The target was a DinB-like domain-containing protein from Acidobacteriota.

Target sequence: MDAPRRWQRTALPAHVKEMPMSERSQDKAGAHRRLITRLEQQAEDVRRLTAGLDDEQLSRRTVPAKWSLKELVCHLGRIQDVFDARVAAMVGQEQPAIASYEPEDDPDFEGLTRRPASACLQDFFSGRDRLFARLEALGPEQWHRSGRHPEYPNYDVHFAVEYMAHHEAHHIYQMYQRRAPLGRLPHH

Starting minibinder: MRFFFDDDFFDPEFLDDEDQEFYYLGYRIKQGELSFEEANEIIEEVMESGEIPTFAEFKEIVEEFL

The two are predicted to dock like this:
């Protein structure tokens, strides 16, 4: 017998549907601020999802053949460094070439995942502090500096950071799902 | 326009149960029904609950947002 639903759809109230969030997304200057705020929230999500767990728990693949919390954090830290470098290039150069990044082709990644989880976490948060410093220093024109991407004709700083944030949110949700077998899920 | 997601996760022929939420959100974004920001808001609201929806429940949450 399945347990009764713990989920209450009415617990996600009308504010998920209401105007304040969508109206802020229409403000261009507000969109940049909201994007930085979203990255702050996501860093805090990583912190909450890993807090109180030891290295064995963080390294455990709680879903067979799928990345552990540690492996996901190492991946996110690596992706963050790639995108921080893309932002730096677009701000500092005229129309830089933006190289594709494929995690399967990254020869360093496996070595990164063999380190203690504390090292992966330190790299992720240190990289996030550097990214925040960079993004907070950008003027409005710098957010629209662009590069030559092999697949996208209009690749600029705003687009790159938005893509990074969405990709990160997906992997944070995987962390949320894979955390569940390790104990009670954190919530805010 | 090409998708920004990891290619391994965006191939609909190889969907598995764990990644269904990601592919569902990507589909709605591709159809223009959600923005990246809205998709992230939905993810955050789910995680704030402290519970894990089934995929059917997740779709209902997204559809209610639409």
């Amino acid at each position: 017998m399945d347990a009764p639903r713990r989920w209450q759809r009415t617990a996600l109230p009308a504010h998920v549907k209401e105007m304040p969030m969508s109206e802020r997304s229409q403000d261009k200057a507000g969109a940049h601020r909201r994007l930085i705020t979203r990255l702050e929230q996501q860093a805090e999500d990583v912190r909450r999802l890993t807090a109180g767990l030891d290295d064995e728990q963080l390294s455990r693949r709680t879903v067979p053949a799928k990345w552990s919390l540690k492996e996901l954090v190492c991946h996110l830290g690596r992706i963050q460094d790639v995108f921080d470098a893309r932002v730096a290039a677009m701000v500092g150069q005229e129309q830089p070439a933006i190289a594709s990044y494929e995690p399967e082709d990254d020869p360093d990644f496996e070595g990164l995942t063999r380190r203690p989880a504390s090292a992966c976490l330190q790299d992720f948060f240190s990289g996030r502090d550097r990214l925040f410093a960079r993004l907070e220093a950008l003027g409005p024109e710098q957010w629209h500096r662009s590069g030559r991407h092999p697949e996208y004709p209009n690749y600029d700083v705003h687009f790159a950071v938005e893509y990074m944030a969405h990709h990160e949110a997906h992997h944070i949700y995987q962390m949320y799902q894979r955390r569940a077998p390790l104990g009670r899920l954190p919530h805010h | 326009m090409r998708f920004f997601f990891d290619d391994d996760f965006f191939d609909p022929e190889f969907l598995d149960d764990e990644d269904q939420e990601f592919y569902y959100l990507g589909y709605r974004i591709k159809q223009g029904e959600l923005s990246f920001e809205e998709a992230n808001e939905i993810i955050e609201e789910v995680m704030e609950s402290g519970e894990i929806p089934t995929f059917a429940e997740f779709k209902e949450i997204v559809e209610e947002f639409l």

The structures described here were modeled rather than measured, so every effect on binding should be read as a prediction.

The first round tried Leu66→Ala, which was predicted to leave binding essentially unchanged. Neither side chain made a steady contact from this position at the binder's C-terminus, so the trimming removed nothing from the interface, although the modeled pose shifted. The starting sequence remained the best design so far.

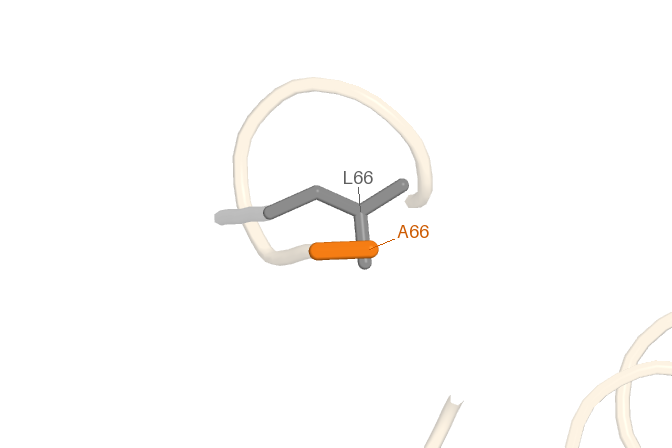
Leu66→Ala, with the old side chain in gray and the new one in orange; target residues, blue in these close-ups, are too distant to be drawn here. Only one of the repeated predictions is pictured each time, with dashes for its possible hydrogen bonds; the discussion ignores those that don't recur across predictions.

Phe4→His, in the binder's first helix, had little predicted effect on the complex and was not kept. The phenylalanine had rested against the target's Tyr163 and hydrogen-bonded to it through the backbone, whereas histidine only grazed it. A backbone hydrogen bond from binder Phe3 to target Tyr152 also disappeared, suggesting that these N-terminal contacts contributed little.

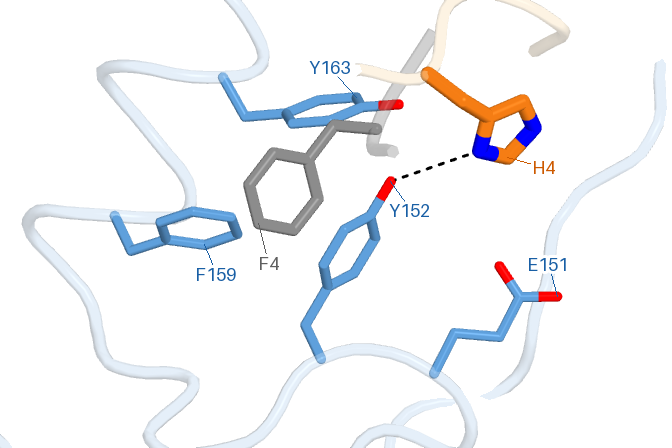
Phe4→His with the target's Glu151, Tyr152, Phe159 and Tyr163.

In the third helix, Glu44→Thr was predicted to destabilize the complex. The glutamate had lain against the target's Gln41, close to the like charge of Asp45. Threonine removed that charge but made no steady contact, and the binder's Phe3 again lost its backbone bond. The reach of the longer side chain was probably worth more than relief from the repulsion, and Glu44 stayed.

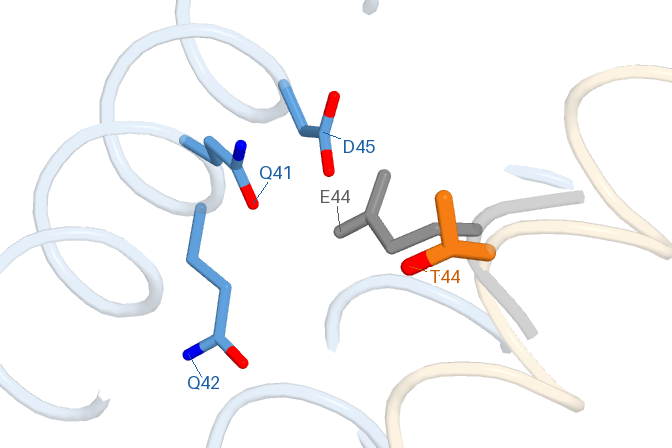
Glu44→Thr with the target's Gln41, Gln42 and Asp45.

Predicted binding held about level with Phe9→Tyr. This binder loop residue went from having no steady partner to brushing the target's Tyr163 and His166. In the shifted pose, binder Glu44 gained a salt bridge to target Arg38 and a hydrogen bond to Gln41, while the Phe3 backbone bond was lost. The exchange brought no net advantage, and the edit was dropped.

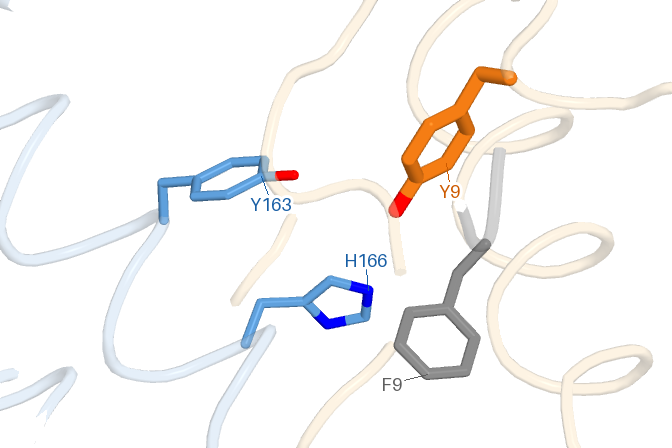
Phe9→Tyr with the target's Tyr163 and His166, the old binder laid onto the new pose.

The next round introduced Gly26→Asp in the second helix, and this was predicted to boost binding. Glycine had offered the target no steady contact, but aspartate hydrogen-bonded to its His166, a natural partner for a carboxylate. Binder Phe22 also settled against target Tyr173. The new bond and packing plausibly explained the gain, which came despite the loss of the Phe3 backbone bond. This became the best design so far, and later edits were built on it.

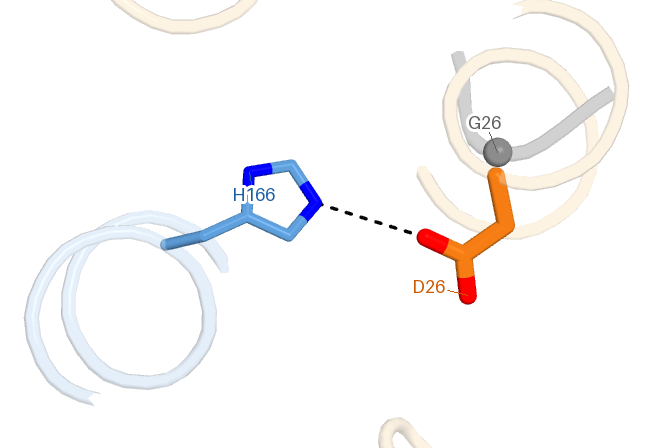
Gly26→Asp with the target's His166.

Phe36→His, in the third helix, neither stabilized nor destabilized the predicted complex appreciably. Histidine lay against the target's Glu162 and His166 just as phenylalanine had, so either flat ring seemed to suit this polar patch. Elsewhere, binder Asp8 gained a salt bridge to target Arg86 and a hydrogen bond to His149, and binder Phe9 met target His167, all without evident benefit. Phe36 was retained.

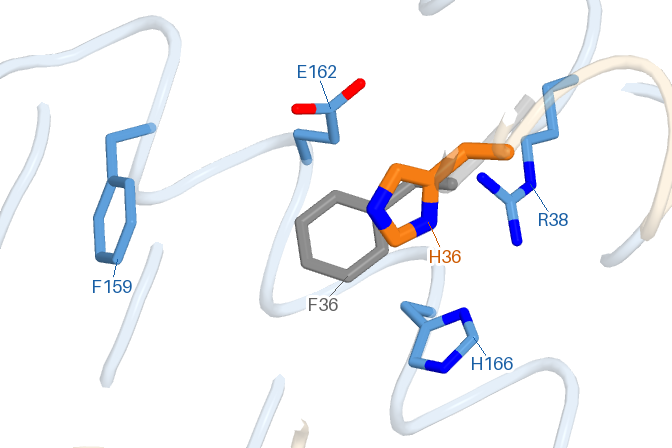
Phe36→His with the target's Arg38, Phe159, Glu162 and His166.

Reversing a charge on the same helix with Glu41→Lys made no real difference to predicted binding. In the best design so far, the glutamate formed a salt bridge with the target's Arg9, while lysine found no steady partner. That pairing appeared dispensable, perhaps because an exposed salt bridge competes with water, but the edit was not adopted.

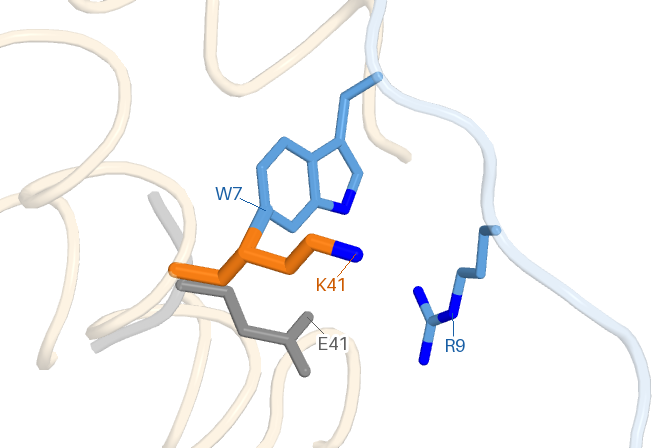
Glu41→Lys with the target's Trp7 and Arg9.

Asp7→Thr, in the loop after the first helix, was likewise predicted to be neutral. Aspartate had hydrogen-bonded to the target's His171, whereas threonine made only glancing contact with Glu151. Binder Phe22 also slipped off target Ala169. Neither contact seemed essential, and the design kept Asp7.

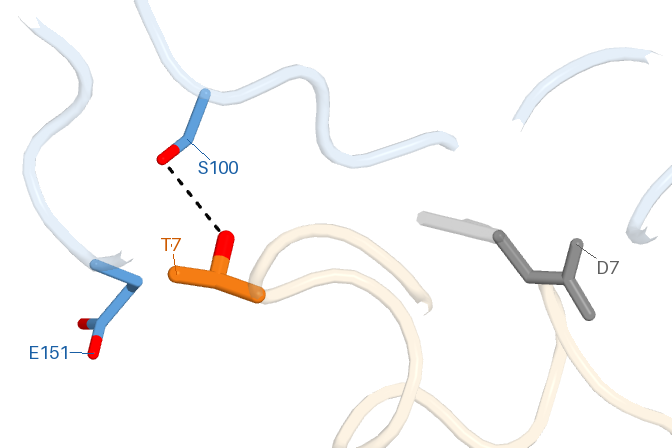
Asp7→Thr with the target's Ser100 and Glu151, the old binder laid onto the new pose.

With Phe3→Asn, the predicted stability of the complex stayed much the same. Asparagine gave up the phenylalanine's packing against the target's Tyr163, but the binder's neighboring Phe4 moved onto that ring, and the backbone of its Phe65 hydrogen-bonded to target Arg9. One aromatic residue in the first helix could apparently stand in for another. The edit was set aside.

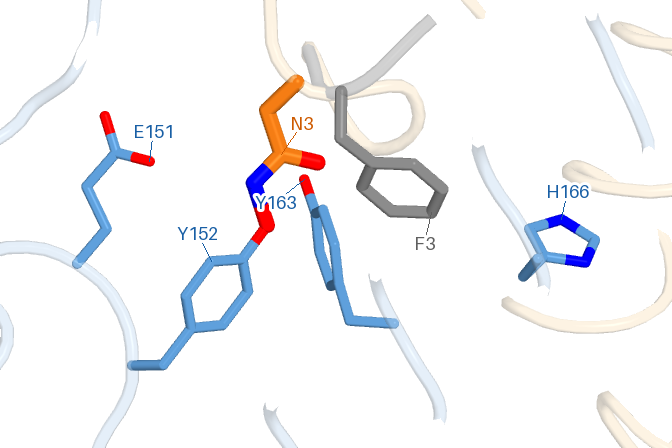
Phe3→Asn with the target's Glu151, Tyr152, Tyr163 and His166.

Glu18→Asp, in the loop leading into the second helix, was predicted to stabilize the complex. Glutamate had lain against the target's Lys66 and formed a salt bridge with Arg178. Aspartate preserved both interactions and also nestled against the target's Gln174, making a hydrogen bond to it. The shorter, less flexible side chain probably placed the same charge more snugly among these basic and polar groups. The best design so far now carried both Asp26 and Asp18.

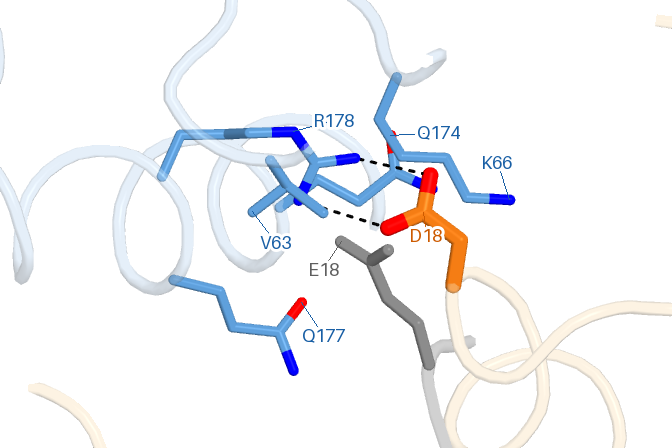
Glu18→Asp with the target's Lys66, Gln174, Gln177 and Arg178.

The following round, Glu45→Tyr in the third helix, left predicted binding about where it was. Glutamate had no steady contact, while tyrosine lay against the target's Trp7 and Pro13, and the binder's Ser49, Glu51 and Pro53 gathered around Trp7 too. The contacts did not explain why so much added packing near the target's N-terminus brought no gain. Tyrosine was not carried forward.

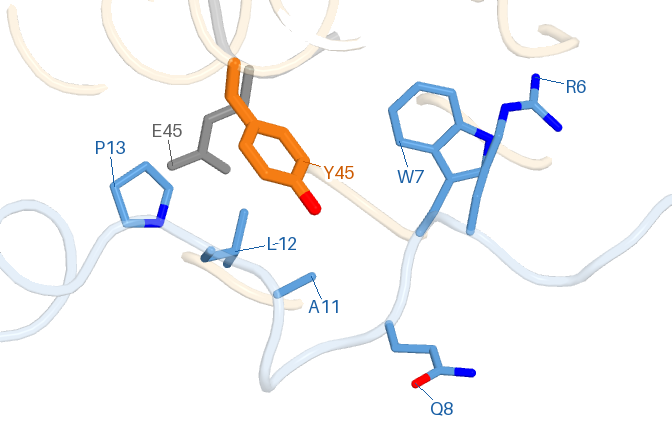
Glu45→Tyr with the target's N-terminal residues, including Trp7 and Pro13.

Ile29→Gln, in the second helix, was predicted to diminish binding. Both side chains only skimmed the target's His166, so the local contacts offered no explanation. As the pose shifted, binder Asp18 lost its contacts with target Lys66 and Gln174, while binder Phe9 and Phe65 picked up target His167 and Trp7, respectively. The hydrophobic isoleucine may have helped hold the binder's helices in position, and it was retained.

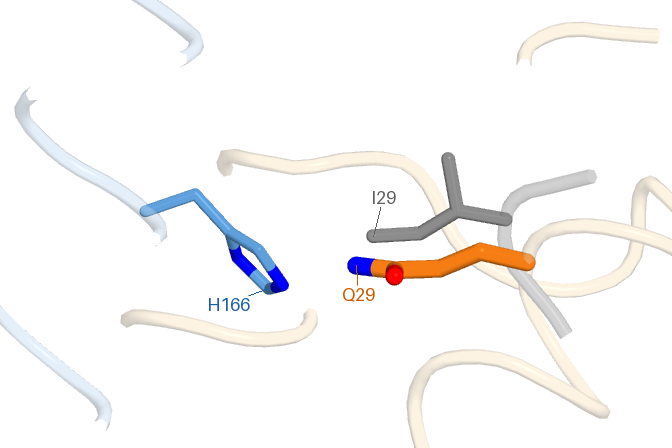
Ile29→Gln with the target's His166.

For Met47→Ile, in the third helix, the prediction was a destabilized complex. Methionine had stretched across the target's Ile172, Tyr173 and Tyr176, but isoleucine reached only Tyr176, and binder Ile52 came away from target Leu185. This hydrophobic patch seemed to call for a long, flexible side chain that a shorter, β-branched one could not replace. Met47 stayed.

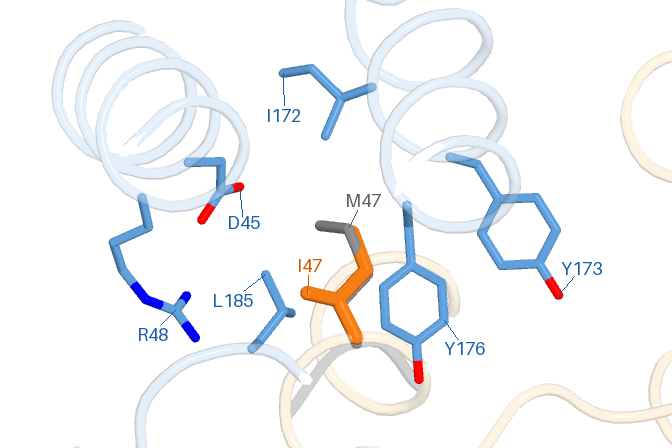
Met47→Ile with nearby target residues, including Ile172, Tyr173, Tyr176 and Leu185.

Asn40→Asp, also in the third helix, was predicted neither to boost nor to diminish binding. Asparagine had rested on the target's Arg38 and hydrogen-bonded to Gln41. Aspartate instead formed a salt bridge with Arg38, hydrogen-bonded to His166 and lay against both His166 and Ala169. Binder Phe9 also reached target Ile79 and Phe83. However, binder Asp18 let go of target Gln174, and binder Asp7 approached the like charge of target Glu151. Gains and losses may have canceled, and Asn40 was kept.

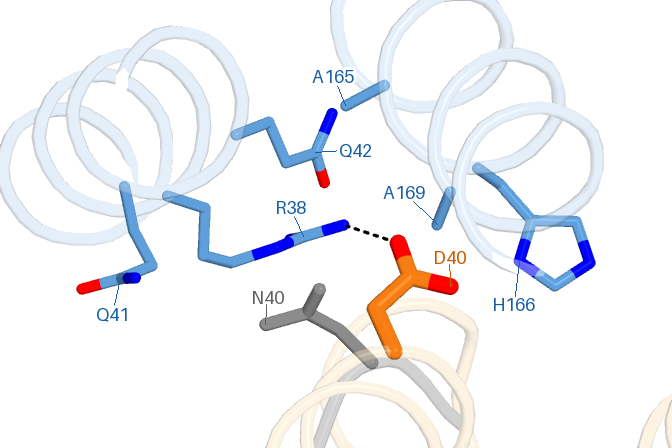
Asn40→Asp with nearby target residues, including Arg38, Gln41, His166 and Ala169.

No appreciable change in the complex was predicted for Tyr27→Arg. This second-helix position made no steady contact with the target as either residue, which presumably let it accept a very different side chain. Binder Phe5 lost its packing against target Tyr163 at no evident cost, and the edit was not taken up.

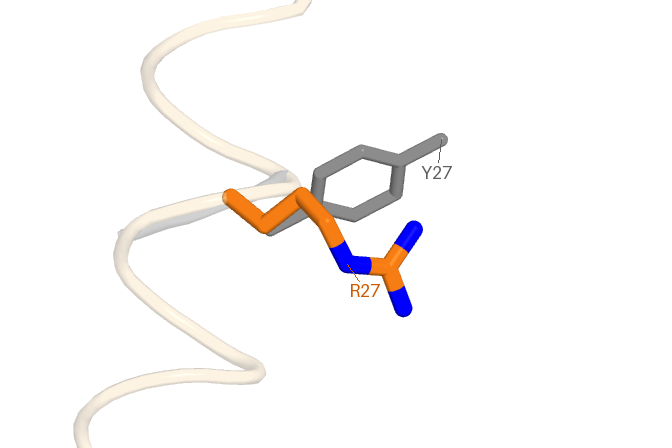
Tyr27→Arg, with no target residue near enough to be drawn.

Val46→Ile, in the third helix, returned about the same predicted binding as the best design so far. Both residues sat against the target's Tyr173 and made a backbone hydrogen bond to Tyr176. The extra carbon fitted but found no new partner, so valine remained.

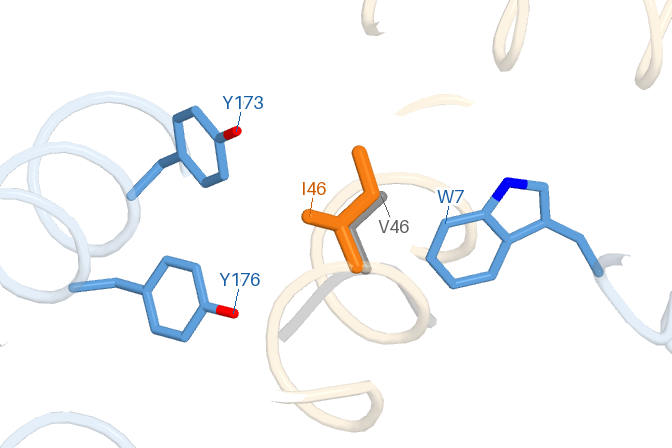
Val46→Ile with the target's Trp7, Tyr173 and Tyr176.

The best design overall carried Glu18→Asp/Gly26→Asp. It was predicted to bind more strongly than the starting minibinder, and its interface was modeled with confidence.

Final sequence: MRFFFDDDFFDPEFLDDDDQEFYYLDYRIKQGELSFEEANEIIEEVMESGEIPTFAEFKEIVEEFL

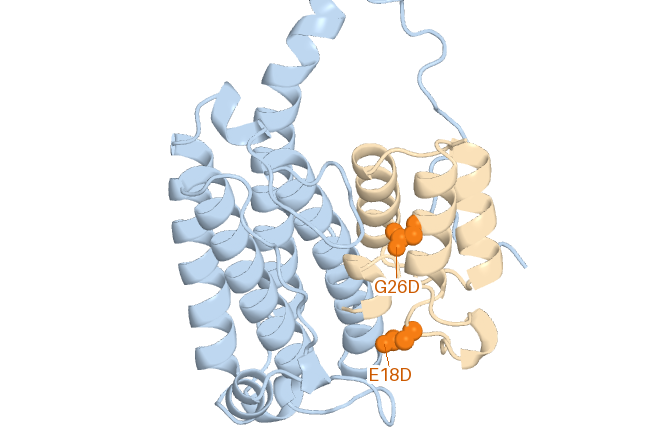
The whole final complex, with the target in pale blue, the binder in pale orange and the side chains of binder Asp18 and Asp26 as orange spheres.

Taken together, the predictions favored a binder that covered the target's helical surface from His166 to Arg178 with hydrophobic packing and well-placed carboxylates. On the polar side, they favored a short acidic residue at binder position 18, meeting target Lys66, Gln174 and Arg178, and an aspartate at position 26, bonded to target His166. Binder Asp16 and Asp19 added links to target Lys66 and Gln174, and binder Glu37 paired with target Arg34, though these three were never varied.

For packing, the predictions favored a long, flexible side chain at binder position 47, spanning target Ile172, Tyr173 and Tyr176, with the untested binder residues Phe22, Ile43 and Ile52 covering nearby surface. There was latitude for valine or isoleucine at binder position 46, phenylalanine or histidine at 36, and asparagine or aspartate at 40. The changes to avoid were a shorter, branched residue in place of the binder's Met47 or Glu44, and polar glutamine in place of its Ile29. Extra contacts with the target's N-terminal segment brought no predicted gain, nor did the edits tried among the binder's own N-terminal residues.